User: The target is a DUF86 domain-containing protein from Pseudomonadota.

Target sequence: MRADAKDAGHLWDMLESARETRQLLHGYTLGKLLADARTRRALERTLEVLGEAANRVSVPMREAQPRIPWAKIIGQRNVIAHGYAVIDHSRLYRTVTEDVPGLIAELEQIVKALETDPE

Starting minibinder: MKKALKKALKLANELIDNPDADDFRQSTISLIYDIAVIEVMGKPGDLWDKLKSLRRQIAAELEADTDDTTKKVVKLLKKARKVLEKLLAAQ

A model of the two together, with the target as the first chain:
Amino acid sequence: MRADAKDAGHLWDMLESARETRQLLHGYTLGKLLADARTRRALERTLEVLGEAANRVSVPMREAQPRIPWAKIIGQRNVIAHGYAVIDHSRLYRTVTEDVPGLIAELEQIVKALETDPE
Amino acid sequence: MKKALKKALKLANELIDNPDADDFRQSTISLIYDIAVIEVMGKPGDLWDKLKSLRRQIAAELEADTDDTTKKVVKLLKKARKVLEKLLAAQ
Repeated sequence: MRADAKDAGHLWDMLESARETRQLLHGYTLGKLLADARTRRALERTLEVLGEAANRVSVPMREAQPRIPWAKIIGQRNVIAHGYAVIDHSRLYRTVTEDVPGLIAELEQIVKALETDPE
Repeated sequence: MKKALKKALKLANELIDNPDADDFRQSTISLIYDIAVIEVMGKPGDLWDKLKSLRRQIAAELEADTDDTTKKVVKLLKKARKVLEKLLAAQ
């Protein structure tokens, strides 16, 4: 069982998208996000891209990285992709403010390790 | 997996038993997210496909948001509960 050769690219896509969610919400309160339709749509799309990238990471790589909450990330994307009525922006805000910083730290370590040991 | 299934079942039961609760809609949305996580953790199969279909139908009823939405959601929750129970028993 081996990691897919494309996993590094997918992990990089996750990192880039995660960083973008932080930039989008820099200086935002929940109230400000709820009043800003353009930023809400950008956040939805960026979290969807994050989850799509996560879904493309191979199963062996996901199993090797258990600190990343894969099912939560991918599951959230599935809700966003298929249901405007059930998108909960308070939940998305908490994802970015509470969960994404740790995700970025994990992804940075993983990507760095892959660059120094490309096998 | 057992823990996620038990959590979803508890919430489904609470919703079915308390359709008039002030937080019925928000709690149903929370269950939709919990089910989506369970779906990712599972493998392709008839019960998993049924669960995904029921989640989507519940979301569609919340979107429609008619006088009948709560009644229709409760019917769908009872079906989802049966699927979740079968999945838990198979663990």

Advisor: All structures and outcomes here come from computational prediction, not from measurement.

User: What do A36S and E63V do to the binder?

Advisor: They come out far behind in the prediction, so the starting design remains the template, the best so far. On helix 2, Ser36 keeps alanine's contact with target Gly75 and adds a hydrogen bond to its backbone. On helix 3, Val63 rests on target Ala85, as glutamate does. Elsewhere, binder Ile32 and Ala59 lose target Val86. That lost packing may outweigh the new bond, but neither swap can be blamed alone.

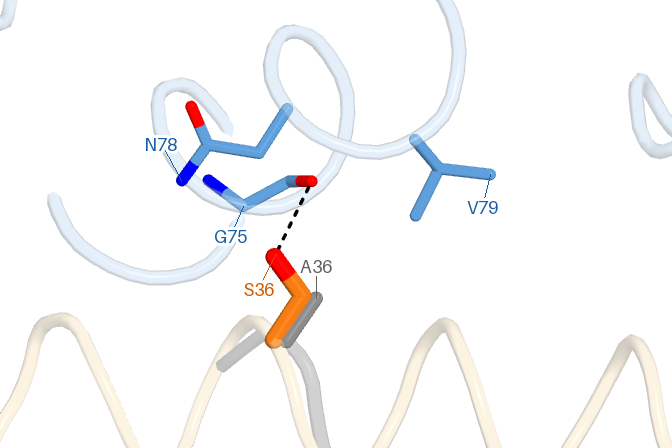
A36S beside target Gly75, Asn78 and Val79, with the old side chain gray, the new one orange and target residues blue. Throughout, dashed lines are the polar contacts of just the one model drawn; only those that persist from model to model count as bonds in the text.

User: What about R25F with Y33H, both on helix 2?

Advisor: The calculation strongly disfavors them. Binder Arg25 grazes target Ala85, whereas Phe25 has no lasting partner. His33 retains tyrosine's contacts with target Val79, Asp88 and Arg91 and adds a bond to the Val86 backbone, but loses Gln76. The smaller ring may fill this site less well, though the paired swap leaves that uncertain.

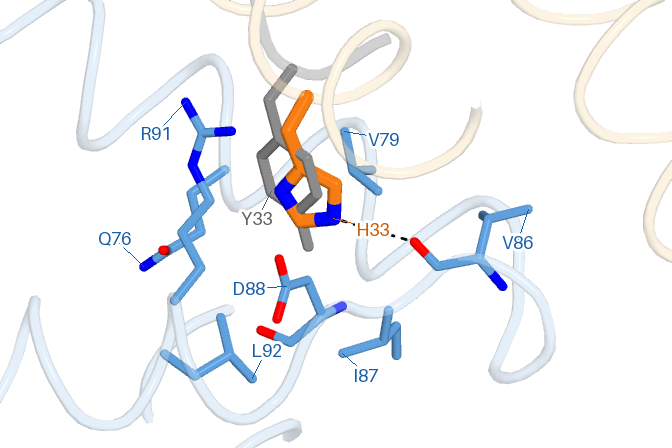
Y33H among target Gln76, Val79, Val86, Asp88 and Arg91.

User: And A36V with E63F?

Advisor: This pair is computed to be very unfavorable. In the template, Ala36 sits against target Gly75 and Glu63 against target Ala85, but the variant cannot be placed reliably, leaving no contacts to compare. A branched valine might crowd the target helix at that glycine, although Phe63 could also be responsible.

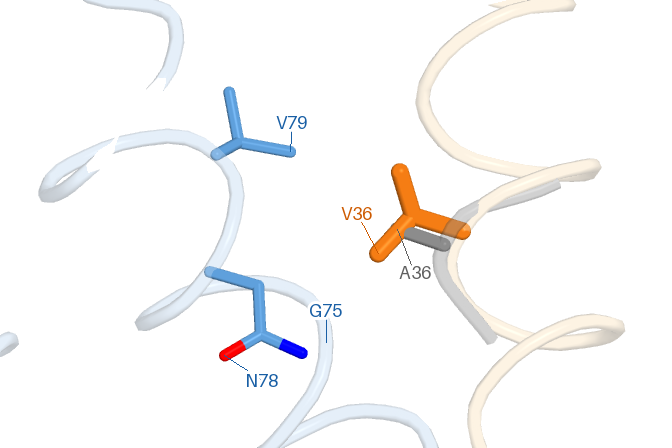
A36V near target Gly75, Asn78 and Val79.

User: How does V40L fare alone?

Advisor: It falls far behind in the prediction. On helix 2, Leu40 touches target Ala71 and Ile74, just as valine does. Farther away, binder Ile32 loses target Val86, and target His82 trades a hydrogen bond from binder Arg56 for contact with binder Ala59. The longer side chain may shift how the binder sits, but the contacts don't clearly explain so large a drop.

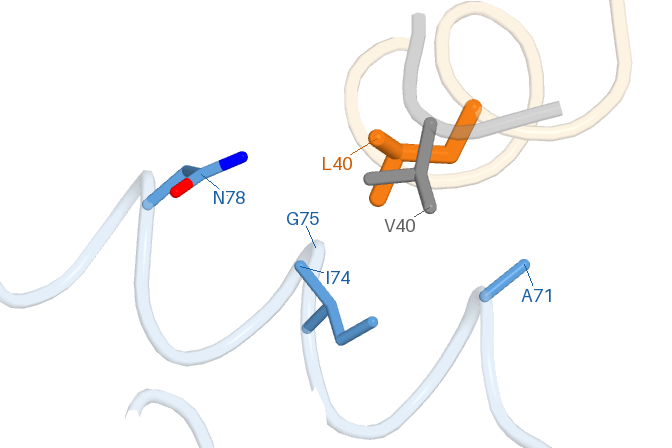
V40L with target Ala71, Ile74, Gly75 and Asn78.

User: What happens with V37E?

Advisor: It comes out ahead in the prediction and becomes the template. On helix 2, Val37 reaches only target Ala71, while Glu37 also lies against target Lys72. A longer, negative side chain plausibly suits that positive neighbor, though no salt bridge is modelled. Binder Ile32 and Arg56 lose the same contacts as with V40L, so those losses alone are unlikely to explain that trial.

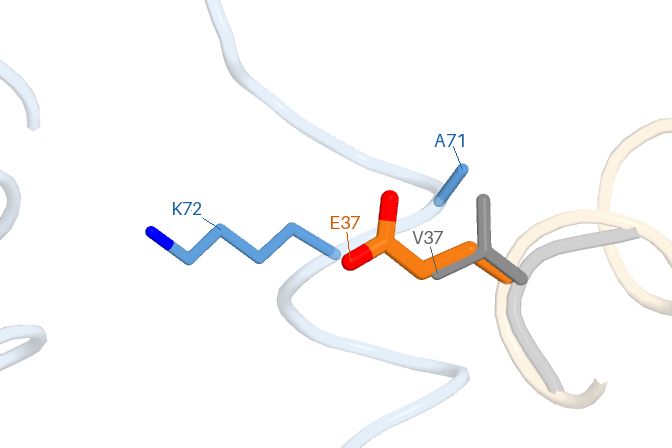
V37E beside target Ala71 and Lys72.

User: What does E63Q do?

Advisor: It is computed to be about neutral, and the template keeps Glu63. Both side chains rest on target Ala85, while binder Ala59 loses its contact with target His82. Glutamine is similar in shape but uncharged, which suggests that the charge matters little here.

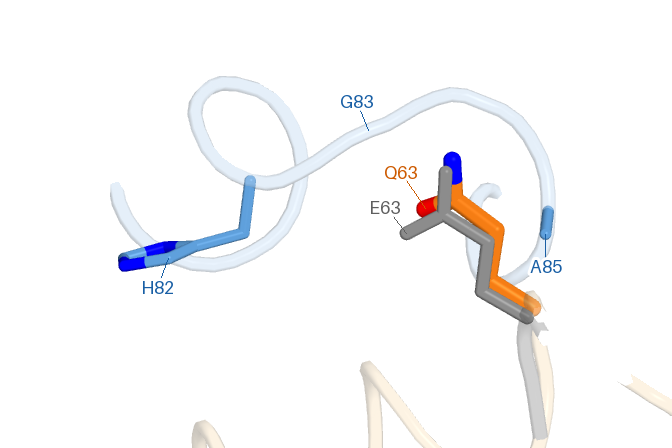
E63Q near target His82, Gly83 and Ala85.

User: How about K3H together with W48I?

Advisor: The pair is favored by the calculation, and both swaps join Glu37 in the template. Neither binder position 3, on helix 1, nor 48, on helix 3, consistently touches the target before or after. Binder Ala59 loses target His82, but the contacts don't explain the gain. An effect on the binder's own fold is possible, and the credit cannot be divided.

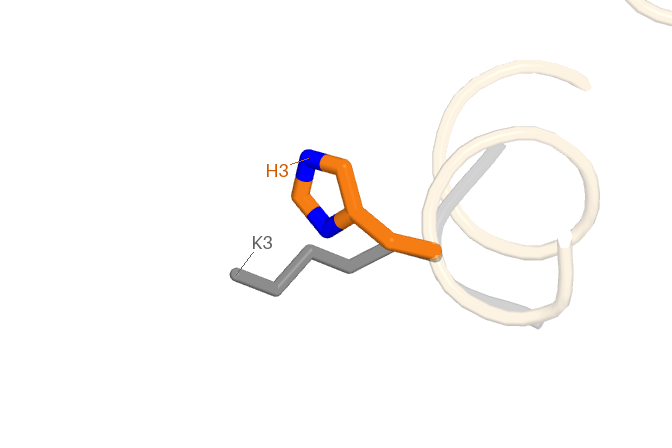
K3H, with no target residue close enough to be drawn.

User: What comes of R55L on helix 3?

Advisor: The calculation disfavors it. Binder Arg55 only skims target Asn78 and His82, whereas Leu55 settles against His82, so closer contact brings no predicted benefit. Perhaps a flexible, charged side chain suits this polar edge better than a hydrophobic one.

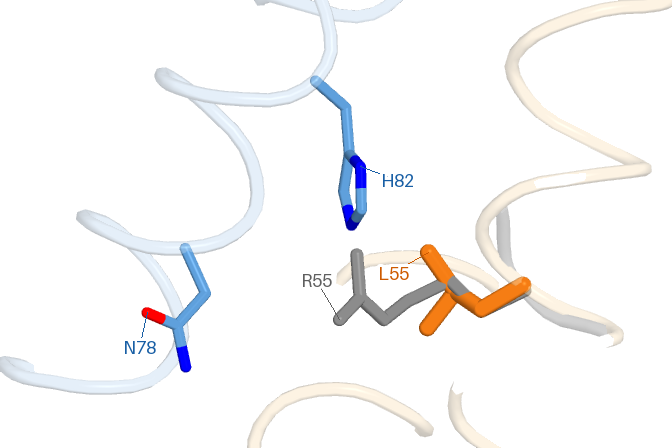
R55L beside target Asn78 and His82.

User: And E37V, which restores the starting residue?

Advisor: That comes out behind in the prediction, so Glu37 stays. Valine keeps target Ala71 but gives up target Lys72. This mirrors the earlier swap and supports the idea that reaching the lysine helps, even with His3 and Ile48 now in the binder.

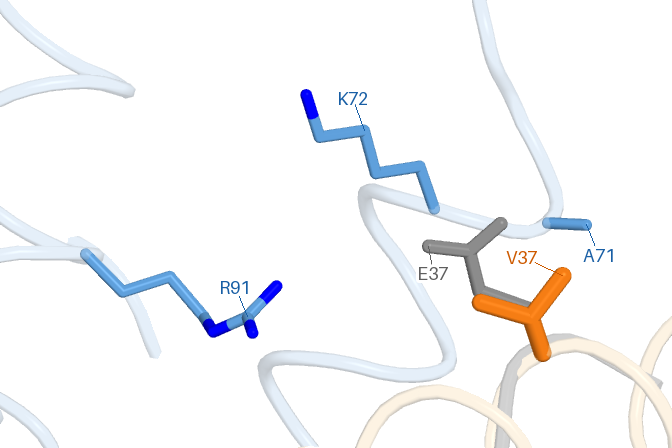
E37V with target Ala71, Lys72 and Arg91.

User: How does the trial of R56D and E63Y go?

Advisor: It is computed to be strongly unfavorable. On helix 3, Arg56 lightly touches target His82, while Asp56 holds no stable contact. Tyr63 keeps target Ala85 and adds target Tyr84. Either the charge reversal or the bulky ring could be costly, and this trial cannot separate them.

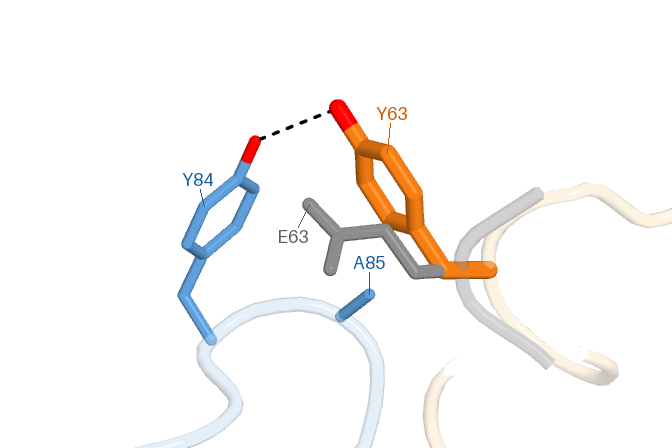
E63Y next to target Tyr84 and Ala85.

User: What about S30D with K50R?

Advisor: They come out roughly level in the prediction and are not carried forward. On helix 2, Ser30 just brushes target Arg91. Asp30 forms a salt bridge with it but also sits near the negative target Asp88, so attraction and repulsion may cancel. Binder position 50 stays off the interface with either residue.

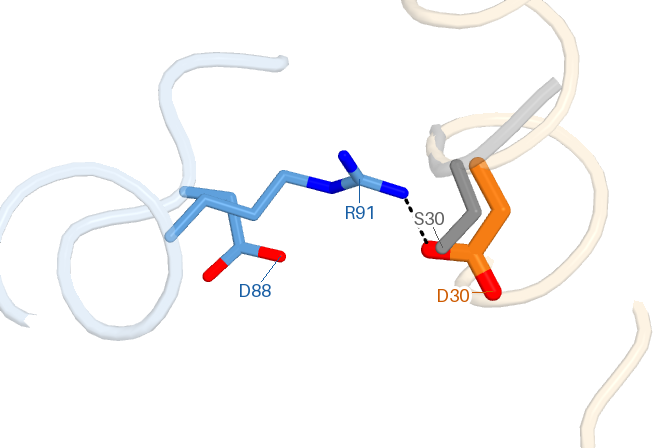
S30D near target Asp88 and Arg91.

User: What is the effect of I32S and R56A?

Advisor: Together they are disfavored by the calculation. Ile32, on helix 2, covers target Val79 and Val86, whereas Ser32 hardly reaches Val79. Binder Leu62 also loses target Val86, although Ala56 makes firmer contact with target His82 than arginine does. Thinner hydrophobic packing over the two valines is a plausible cause, but neither swap is tested alone.

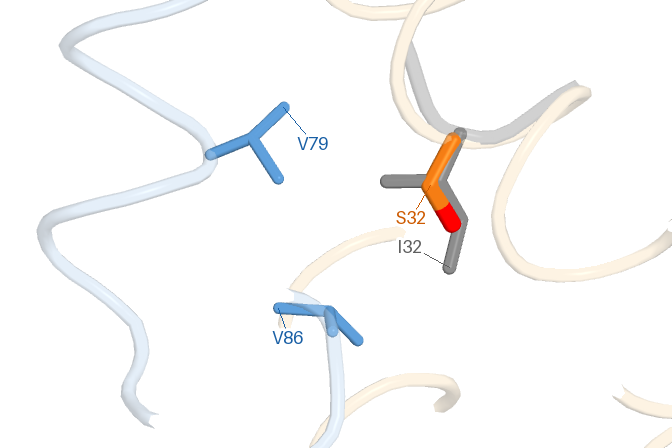
I32S beside target Val79 and Val86.

User: How does E37Y compare with the template?

Advisor: It lands behind in the prediction. Tyr37 keeps target Lys72, exchanges target Ala71 for Gly75, and hydrogen-bonds to target Arg91. Meanwhile, binder Tyr33 loses its bond to the backbone of target Val86. Since both valine and tyrosine trail glutamate, merely touching the lysine seems insufficient, and the negative charge may be what counts.

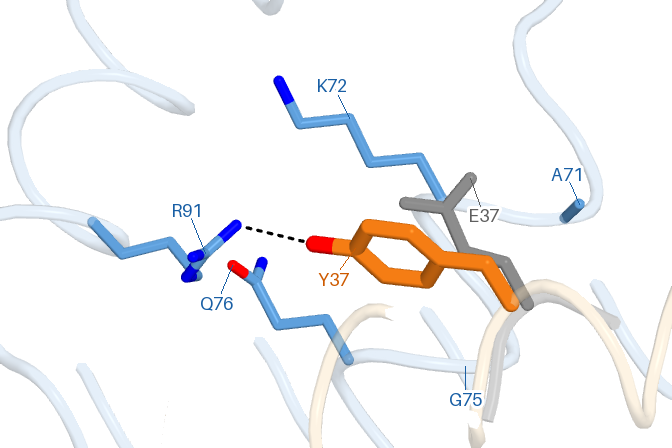
E37Y among target Ala71, Lys72, Gly75 and Arg91.

User: And Y33D by itself?

Advisor: The calculation heavily disfavors it. The template's Tyr33 lies against target Gln76, Val79, Asp88 and Arg91 and hydrogen-bonds to the target backbone at Val86 and Asp88. With Asp33, no dependable arrangement of the complex emerges. A short acid probably cannot replace the ring's broad packing, and it may also repel target Asp88.

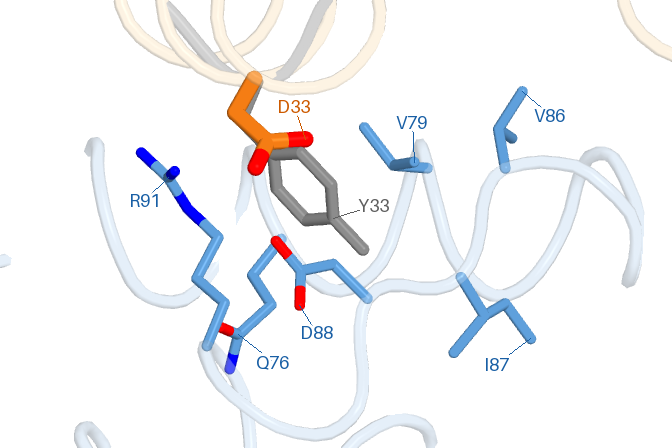
Y33D laid onto the template's pose, with target Gln76, Val79, Val86, Asp88 and Arg91.

User: What do Q26Y and E63Y do together?

Advisor: They come out far behind in the prediction. Gln26, on helix 2, hydrogen-bonds to target Asp88, while Tyr26 only grazes target Asp88 and Arg94. Tyr63 replaces packing against target Ala85 with faint contact to it and Tyr84, and binder Tyr33 loses its bond to target Val86. The lost hydrogen bonds may matter. Both trials containing Tyr63 fare badly, but each includes another swap.

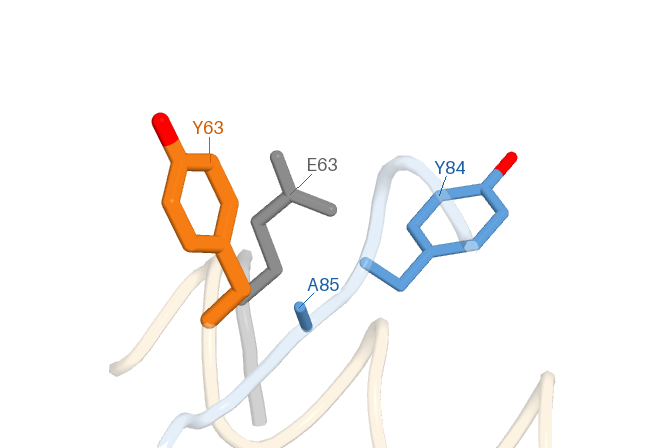
E63Y with target Tyr84 and Ala85.

User: What about V40Y with A59I?

Advisor: This combination is computed to be highly unfavorable. Tyr40 keeps target Ala71 and Ile74, adds target Trp70 and Arg62, and hydrogen-bonds to that arginine. Ile59, on helix 3, keeps target Val86 and adds His82, while binder Glu37 gains a salt bridge to target Arg91. These added contacts don't explain the drop. As with Leu40, extra bulk may disturb the fit, though Ile59 could contribute.

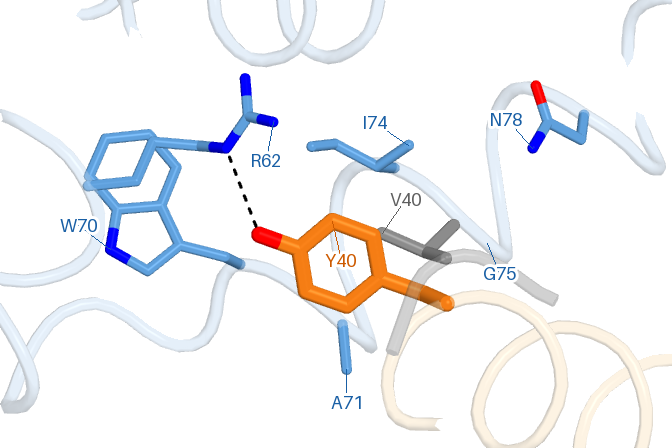
V40Y among target Arg62, Trp70, Ala71 and Ile74.

User: Which design is best overall?

Advisor: The template carrying K3H, V37E and W48I, which comes out far ahead of the start in the prediction and has a confidently modelled interface.

Final sequence: MKHALKKALKLANELIDNPDADDFRQSTISLIYDIAEIEVMGKPGDLIDKLKSLRRQIAAELEADTDDTTKKVVKLLKKARKVLEKLLAAQ

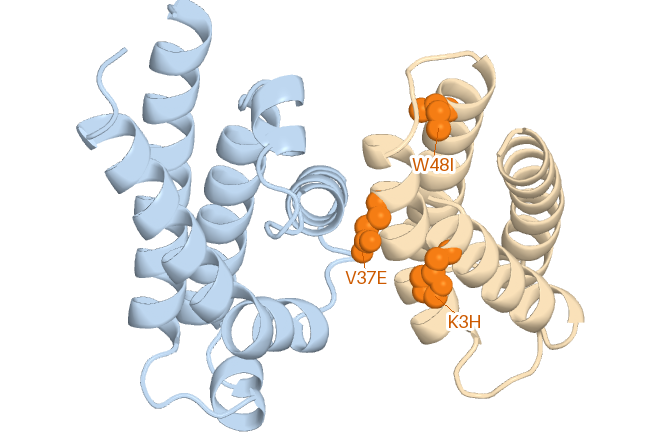
The whole final complex, with the target pale blue, the binder pale orange and the side chains changed by K3H, V37E and W48I as orange spheres.

User: What does this target want from a binder?

Advisor: The predictions favor a closely fitting helix 2, supported by helix 3. Binder Tyr33 supplies a large ring and hydrogen bonds to the target's loop backbone, while binder Gln26 offers a polar partner to target Asp88. The binder's hydrophobic Ile29, Ile32, Ala59 and Leu62 surround target Val86. Along the target helix, small Ala36 faces target Gly75, compact Val40 meets target Ala71 and Ile74, and Met41 also covers target Ala71. Beside target Lys72, glutamate is favored at binder position 37, whereas position 63 accepts glutamate or glutamine. Away from the interface, binder His3 and Ile48 are favored as a pair for unclear reasons.

Single swaps in the binder argue against aspartate at 33, valine or tyrosine at 37, and leucine at 40 or 55. Less certainly, paired swaps argue against shrinking 32, enlarging 36 or putting an aromatic ring at 63. Extra contacts alone are a poor guide to predicted binding here.